# Fitting a minibinder to an RNA 2',3'-cyclic phosphodiesterase

This site on the RNA 2',3'-cyclic phosphodiesterase of Glaciecola sp. mixes oily side chains with charged and polar ones across a helix, a loop and several strands. A binder has to cover the oily parts while compensating the polar groups for any water it displaces.

Target sequence: MRLFIGLGFSHQVLGQISTYRNKALLPDSKNVAVSNFHITLCFLGSIDNNRFHQLESLHEQLSQIQMQAFSLELDKSGYWAKPKIQFIAPSVEPLALINLQHTVQSVGLDLNFPIEKRPYRPHVTLQRKVNAPSVPLFQPNITCEFNTFSLYESVSGATGVKYIKRQTYPCAN

Starting 68-residue minibinder: SEKISASELRRIIRAARQGMLFSERLAAMRRALEAGVSDEAVGEIFDPEKEFDDEVEAELIARILRGQ

The predicted pose of the binder on its target:
Amino acid sequence: MRLFIGLGFSHQVLGQISTYRNKALLPDSKNVAVSNFHITLCFLGSIDNNRFHQLESLHEQLSQIQMQAFSLELDKSGYWAKPKIQFIAPSVEPLALINLQHTVQSVGLDLNFPIEKRPYRPHVTLQRKVNAPSVPLFQPNITCEFNTFSLYESVSGATGVKYIKRQTYPCAN
Amino acid sequence: SEKISASELRRIIRAARQGMLFSERLAAMRRALEAGVSDEAVGEIFDPEKEFDDEVEAELIARILRGQ
């Protein structure tokens, strides 16, 4: 199974992101599915489906995280040539976001997941396999509020990858 | 350790294909392991890319039950 930890969006914010892409960016057949929009906190990589104790420890430690709620403004658009993605991102990264990301990453490292050691750059991927940058017609201005984070499974299908929300934290009783 | 029935195994296999929560997956894995289901068979049950038709499902269940 392929796992990552991330932040999902409300239906309203998903619609705002979709509307921004449709109005500000060139049409592209490589649009990310709206249901797949997210902000990655930590990619955990591939794990054998039968690693019960590692998976149980992951769930237990993620359940113990005390997340501070925060607001995020998606207010810039960009392009990264190496991964060939068009994205939106916050100009200001709240301390609560950075602390959450660091905490989640530390859980993954402590449990021996193959965590990549590079600077964290929060973003929402809008389009993939983009060979050349395009200048957006205007910058985004989308406000998001977060008080949970989720474990996602990345599952390959005939029509592409789907990101399935497997668990939300903190857990509701 | 309590044995696991064919009907419980079928329910778990089908639930794993329909969007089981991570907490539910862990509980089902624990139940299967406590019943003596092998690590290999647990990996097959929860492989999200393994396709199950009625024959593949029945063969996996039969293999698990023979190991009990």
């Amino acid at each position: 199974m392929r796992l990552f930890i991330g932040l999902g969006f409300s239906h309203q914010v998903l619609g705002q992101i979709s509307t921004y892409r449709n109005k500000a960016l060139l049409p592209d057949s490589k649009n990310v599915a709206v249901s797949n929009f997210h902000i990655t906190l930590c990619f955990l990589g591939s794990i054998d489906n039968n690693r019960f104790h590692q998976l149980e420890s992951l769930h237990e430690q993620l359940s113990q995280i005390q997340m501070q709620a925060f607001s995020l403004e998606l207010d810039k658009s960009g392009y990264w040539a190496k991964p060939k993605i068009q994205f939106i991102a916050p100009s200001v990264e709240p301390l609560a976001l950075i602390n959450l990301q660091h905490t989640v990453q530390s859980v993954g490292l402590d449990l021996n997941f193959p965590i990549e050691k590079r600077p964290y750059r929060p973003h929402v991927t809008l389009q993939r396999k983009v060979n050349a940058p395009s200048v957006p017609l205007f910058q985004p201005n989308i406000t998001c509020e977060f008080n949970t984070f989720s474990l996602y499974e990345s599952v390959s299908g005939a029509t592409g990858v789907k990101y399935i929300k497997r668990q939300t934290y903190p857990c509701a009783n | 350790s309590e044995k696991i029935s064919a009907s419980e195994l079928r329910r778990i296999i089908r639930a794993a294909r329909q969007g089981m929560l991570f907490s539910e997956r862990l509980a089902a894995m624990r139940r299967a392991l406590e019943a003596g289901v092998s690590d290999e068979a647990v990996g097959e049950i929860f492989d999200p890319e393994k396709e199950f038709d009625d024959e593949v499902e029945a063969e996996l269940i039969a293999r698990i039950l023979r190991g009990q």

All structures and binding outcomes here come from computed models of the complex, not from measurements. Each trial edits the current lead, the best design so far, and is compared with it.

1. What does Phe46→Asn do in the binder's third helix, where the phenylalanine only grazes target Asn49? Predicted binding is far weaker, and no reliable bound arrangement emerges. So slight a contact hardly explains this, though the ring may support the binder's own fold.

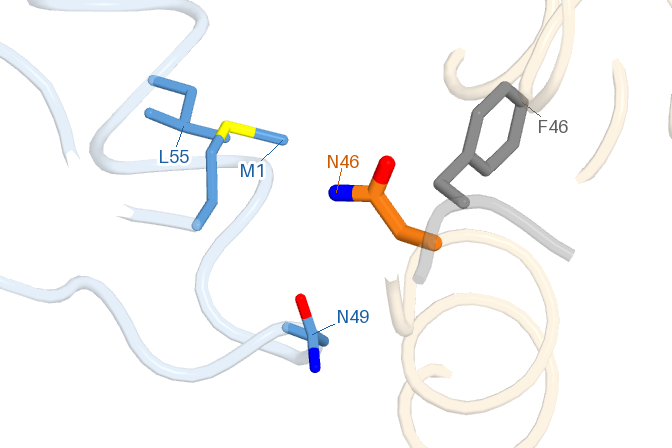
Phe46→Asn, with the old side chain gray, the new one orange, and target Met1, Asn49 and Leu55 blue. Each close-up shows one of several predicted models, with close polar atoms joined by dashes; the discussion ignores those that don't recur across predictions.

2. How does Arg25→Gln fare in the second helix? The arginine rests against target Met1 and forms a salt bridge with Glu153, but sits near the target's equally positive Arg166. The variant is predicted to bind worse. Glutamine hydrogen-bonds to Arg166, which may not repay the loss of the salt bridge and of binder Val42's contact with target Asn50.

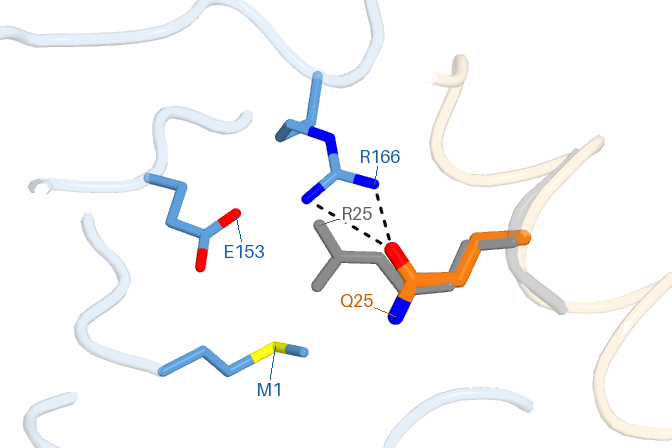
Arg25→Gln beside target Met1, Glu153 and Arg166.

3. What about Arg25→Gln + Leu33→Met + Gly43→Ser + Pro48→Ala? Arg25 has the partners just described, Leu33 lies against target Phe52, Gly43 skims target Asn49 and Asn50, and Pro48 meets target Glu153 and Val155. The combination is expected to enhance affinity and becomes the current lead. Gln25 makes only light contact, Met33 keeps Phe52, and Ala48 keeps Val155. Binder Ser43 and Phe46 gain backbone hydrogen bonds to Asn49, while binder Glu49 reaches target Ser156. These additions may outweigh the lost salt bridge, but no single edit can take the credit.

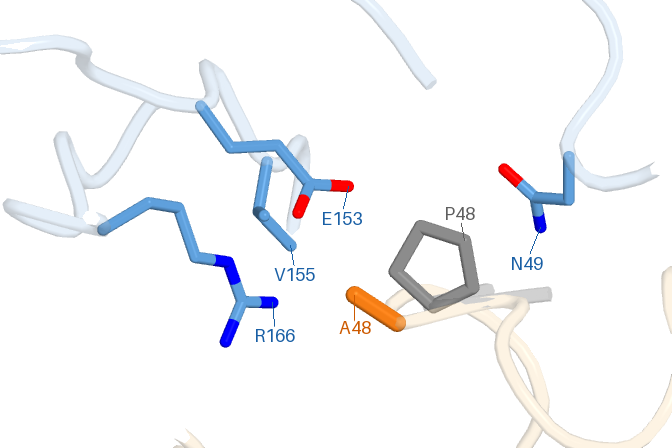
Pro48→Ala with target Asn49, Glu153, Val155 and Arg166.

4. What follows from Arg30→Ala, at a second-helix position that leans on target Phe52 and pairs with target Glu56? The design is predicted to bind far worse and cannot be placed on the target with confidence. Alanine has neither arginine's reach nor its charge, so it probably forfeits both interactions.

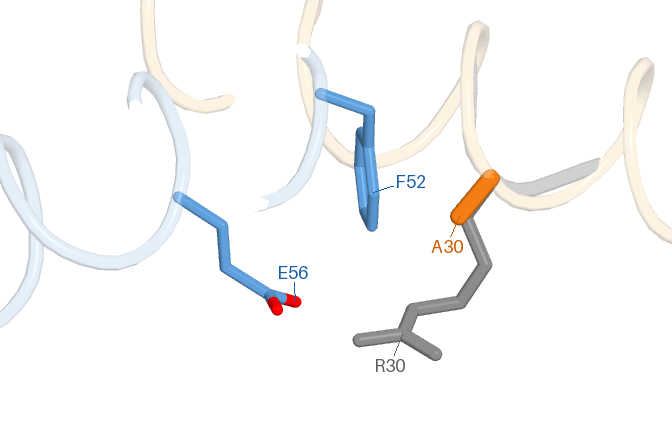
Arg30→Ala overlaid on the earlier pose, with target Phe52 and Glu56.

5. How does the interface respond to Leu21→Gln + Leu26→Tyr + Val42→Glu + Asp47→Ser? Leu26, in the second helix, nestles among target Phe52, Leu55, Glu56 and His59. Leu21 brushes target Arg166 and Gln167, and Val42 and Asp47 brush target Asn49. Predicted binding is much weaker, with no dependable pose. Tyrosine may crowd the space leucine filled, although any of the edits could contribute.

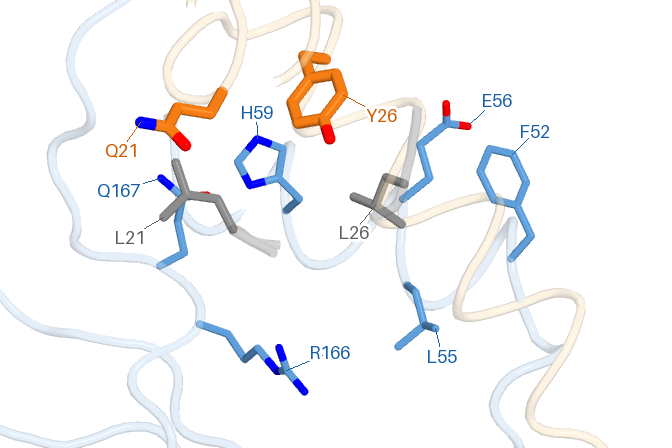
Leu26→Tyr + Leu21→Gln overlaid on the earlier pose, with target Phe52, Leu55, Glu56, His59, Arg166 and Gln167.

6. Does Glu51→Lys matter, in a binder loop position with no steady target contact? This charge reversal is predicted to bind better and is carried forward. Lysine finds no lasting partner either, so the contacts offer no explanation. A longer-range electrostatic effect is possible.

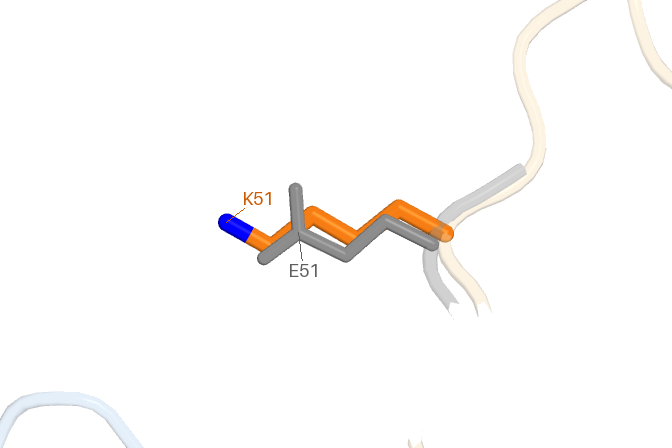
Glu51→Lys in the binder.

7. What happens next door with Phe52→Trp, where the binder's own Phe52 also lacks a steady target contact? The edit is expected to reduce affinity sharply. Tryptophan stays off the target, and binder Glu49 gains a hydrogen bond to target Ser156. However, hydrogen bonds from Gln25 to target Arg166 and from Ser43 to target Asn49 disappear, as does Met29's packing against target Asn50. The larger ring may distort the binder from within.

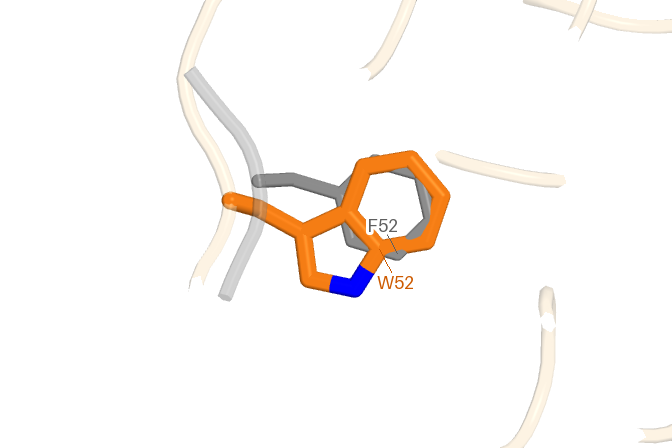
Phe52→Trp in the binder.

8. What comes of Ser43→Arg in the third helix, where serine hydrogen-bonds to target Asn49 through both backbone and side chain? Predicted binding is far weaker. Arginine forms a salt bridge with target Asp48, but the Asn49 bonds vanish and binder Met29 leaves target Asn50. A close fit to this loop seems to be worth more than the new charge pair.

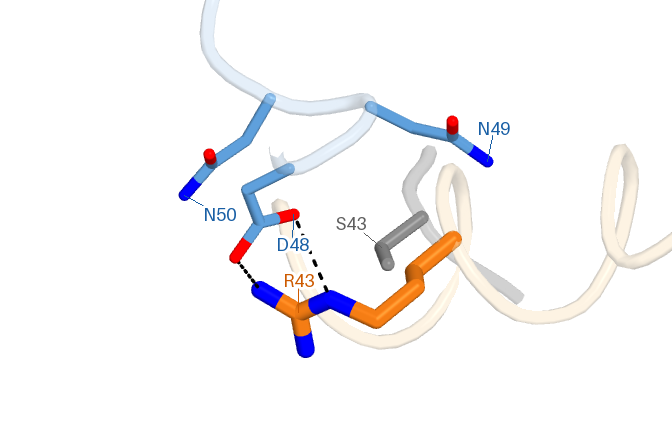
Ser43→Arg near target Asp48, Asn49 and Asn50.

9. How does Leu26→Phe play out among the leucine's target neighbors, Phe52, Leu55, Glu56 and His59? The variant is predicted to bind much worse. The ring touches the same residues, but the binder shifts. Its Phe22 picks up target Leu3 and its Val42 and Phe46 reach target Phe52, while Phe22 and Ser23 lose target His59 and Met29 loses target Asn50. The extra bulk apparently fits only at the expense of surrounding contacts.

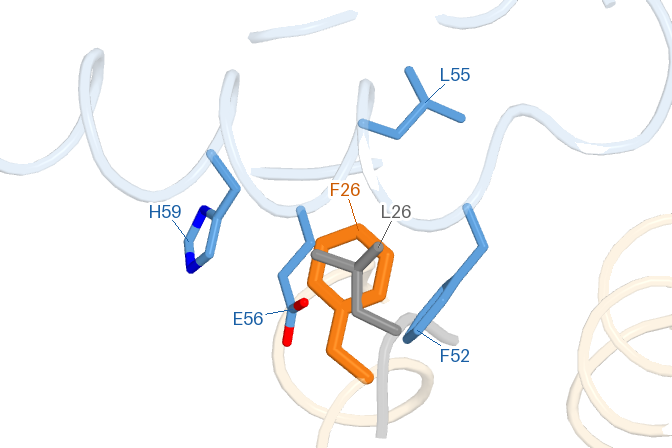
Leu26→Phe among target Phe52, Leu55, Glu56 and His59.

10. What is the effect of Ala32→Leu, at a second-helix position that makes no consistent contact with the target? Predicted binding is stronger, and this design becomes the current lead. Leucine adds no steady contact to account for the gain. It might improve packing within the binder and so steady the helix.

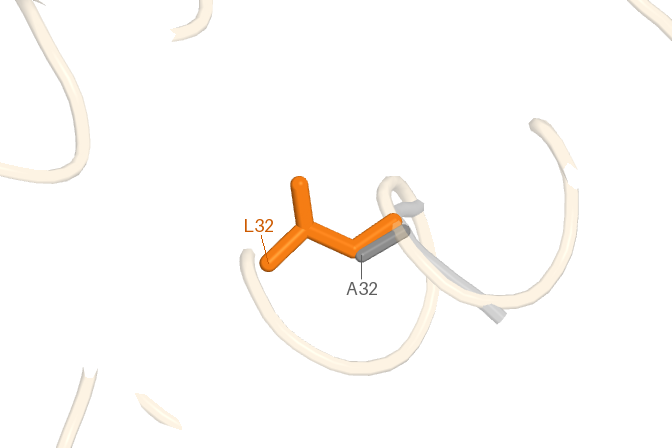
Ala32→Leu in the binder.

11. Does Val56→Glu change anything in the binder's fourth helix, where valine has no regular target partner? Predicted binding is about the same, and the edit is not kept. Glutamate also stays clear of the target, which probably explains the indifference.

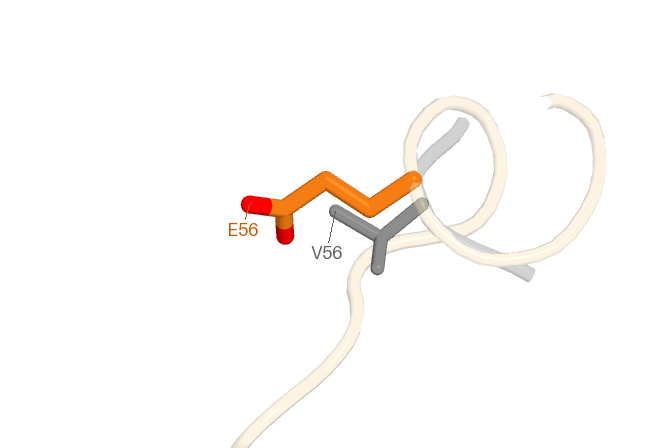
Val56→Glu in the binder.

12. And Gly67→Asp, at the end of that helix and likewise without steady target contact? Expected affinity is essentially unchanged, so the current lead stands. The aspartate gains no partner on the target and presumably faces water.

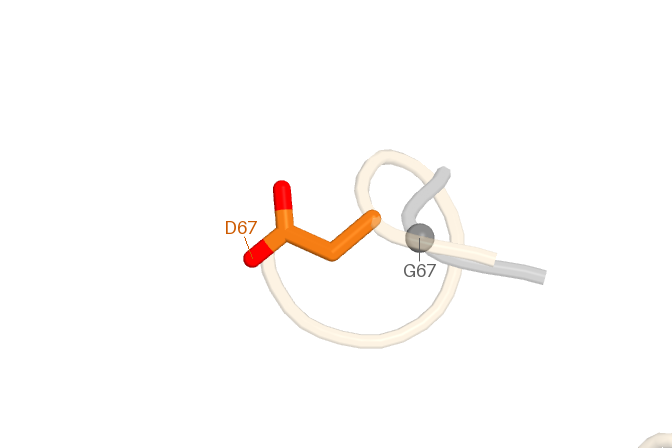
Gly67→Asp in the binder.

13. What does Leu26→Asp do where leucine fits against target Phe52, Leu55, Glu56 and His59? It is expected to reduce affinity greatly, and the model settles on no trustworthy complex. Aspartate likely strips away nonpolar packing while burying a negative charge close to that of Glu56.

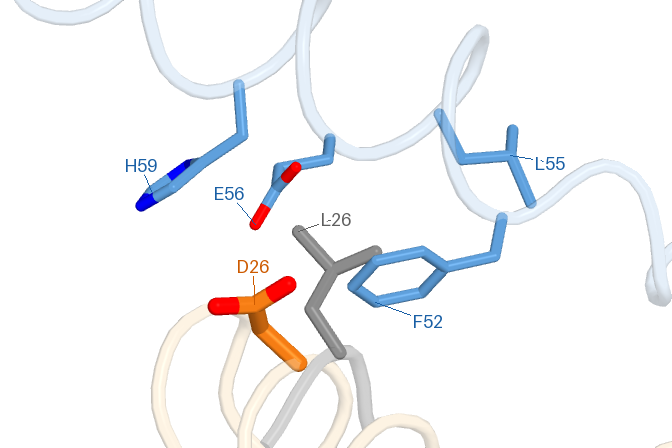
Leu26→Asp overlaid on the earlier pose, with target Phe52, Leu55, Glu56 and His59.

14. How does Leu26→Gln + Arg30→Ile + Met33→Thr + Ala48→Ser compare? The first three original residues all touch target Phe52, Arg30 also pairs with target Glu56, and Ala48 sits on target Val155. The design is predicted to bind far worse, and its placement is uncertain. Poorer cover for Phe52 and removal of the salt bridge are plausible causes, but the effects cannot be separated.

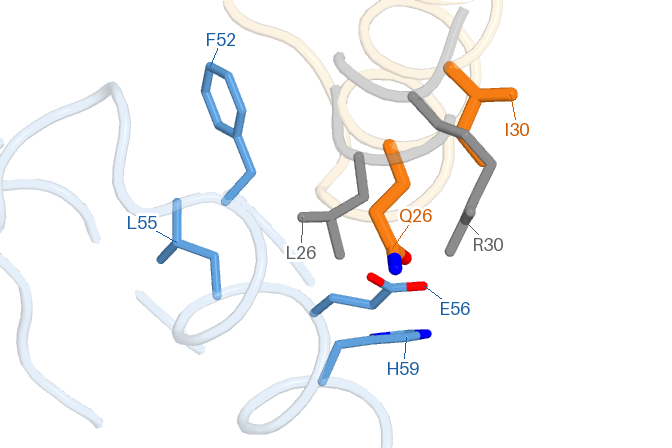
Leu26→Gln + Arg30→Ile beside target Phe52, Leu55, Glu56 and His59.

15. Where does Leu26→Tyr + Met29→Val + Met33→Leu + Asp39→His take the design? Leu26 and both methionines gather around target Phe52, while Met29 and Asp39 contact target Asn50. Predicted binding is much weaker, without a convincing docked structure. Tyrosine is again a suspect, given the result with phenylalanine alone, and valine may be too short to replace methionine. Neither is isolated here.

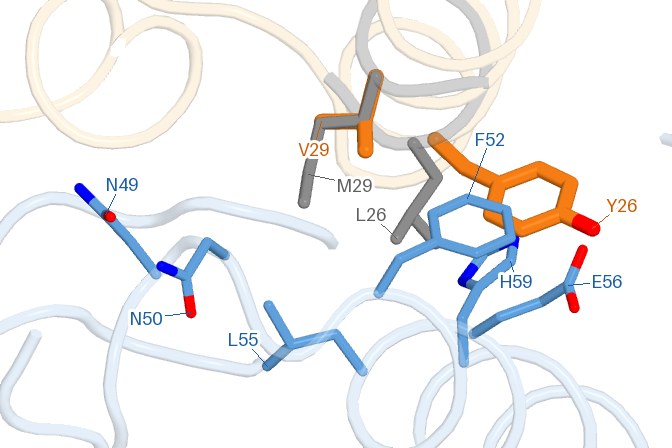
Leu26→Tyr + Met29→Val overlaid on the earlier pose, with target Asn49, Asn50, Phe52, Leu55, Glu56 and His59.

16. What results from Leu21→Asn, in the loop before the second helix, where leucine lightly touches target Arg166 and Gln167? The variant is predicted to bind far worse. Asparagine touches the same pair just as lightly, but binder Ser23 loses a hydrogen bond to Gln167 as binder Phe22 comes to rest against that residue. Leucine may help position the start of the helix.

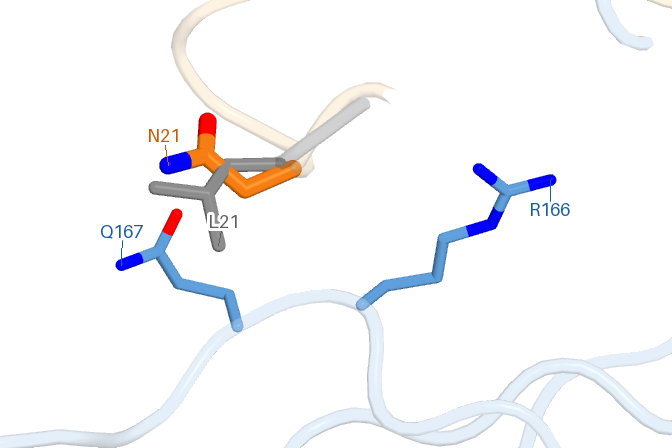
Leu21→Asn near target Arg166 and Gln167.

The best design overall comes from trial 10 and carries Arg25→Gln + Ala32→Leu + Leu33→Met + Gly43→Ser + Pro48→Ala + Glu51→Lys. It is predicted to bind far better than the starting design, and its interface is modeled with confidence.

Final sequence: SEKISASELRRIIRAARQGMLFSEQLAAMRRLMEAGVSDEAVSEIFDAEKKFDDEVEAELIARILRGQ

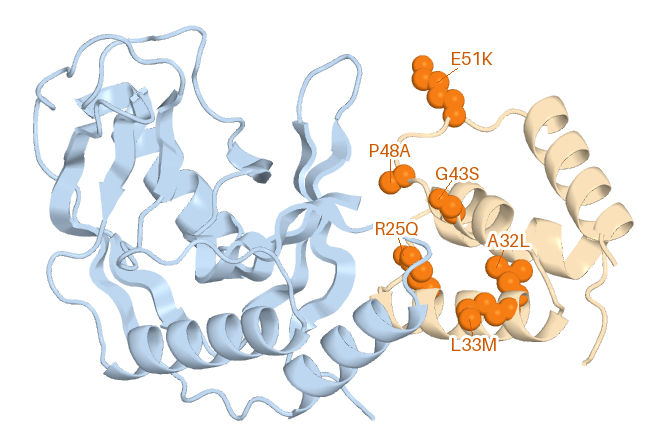
The final complex, with the target pale blue, the binder pale orange and side chains that differ from the start as orange spheres.

For this target, the predictions favor a binder helix that lays nonpolar side chains over target Phe52, Leu55 and His59. Binder position 26 suits leucine, with Met29 and Met33 extending the cover and Arg30 supplying both packing and a positive charge for target Glu56. Binder Phe22 and Ser23 were never varied, but they contribute aromatic packing and hydrogen bonds along the target strand bearing Arg166 and Gln167.

Around that core, the models favor a small polar residue at binder position 43, bonded to target Asn49, and phenylalanine at 46. Binder Ala48 rests on target Val155, Glu49 pairs with target Arg2, and Gln25 bonds to target Arg166, although that glutamine was favored only in combination with other edits.

The predictions argue against aromatic bulk or negative charge at binder position 26, truncating Arg30, and a long charged side chain at 43. They also favor keeping binder Leu21, Phe46 and Phe52, whose side chains have little contact with the target yet appear costly to replace.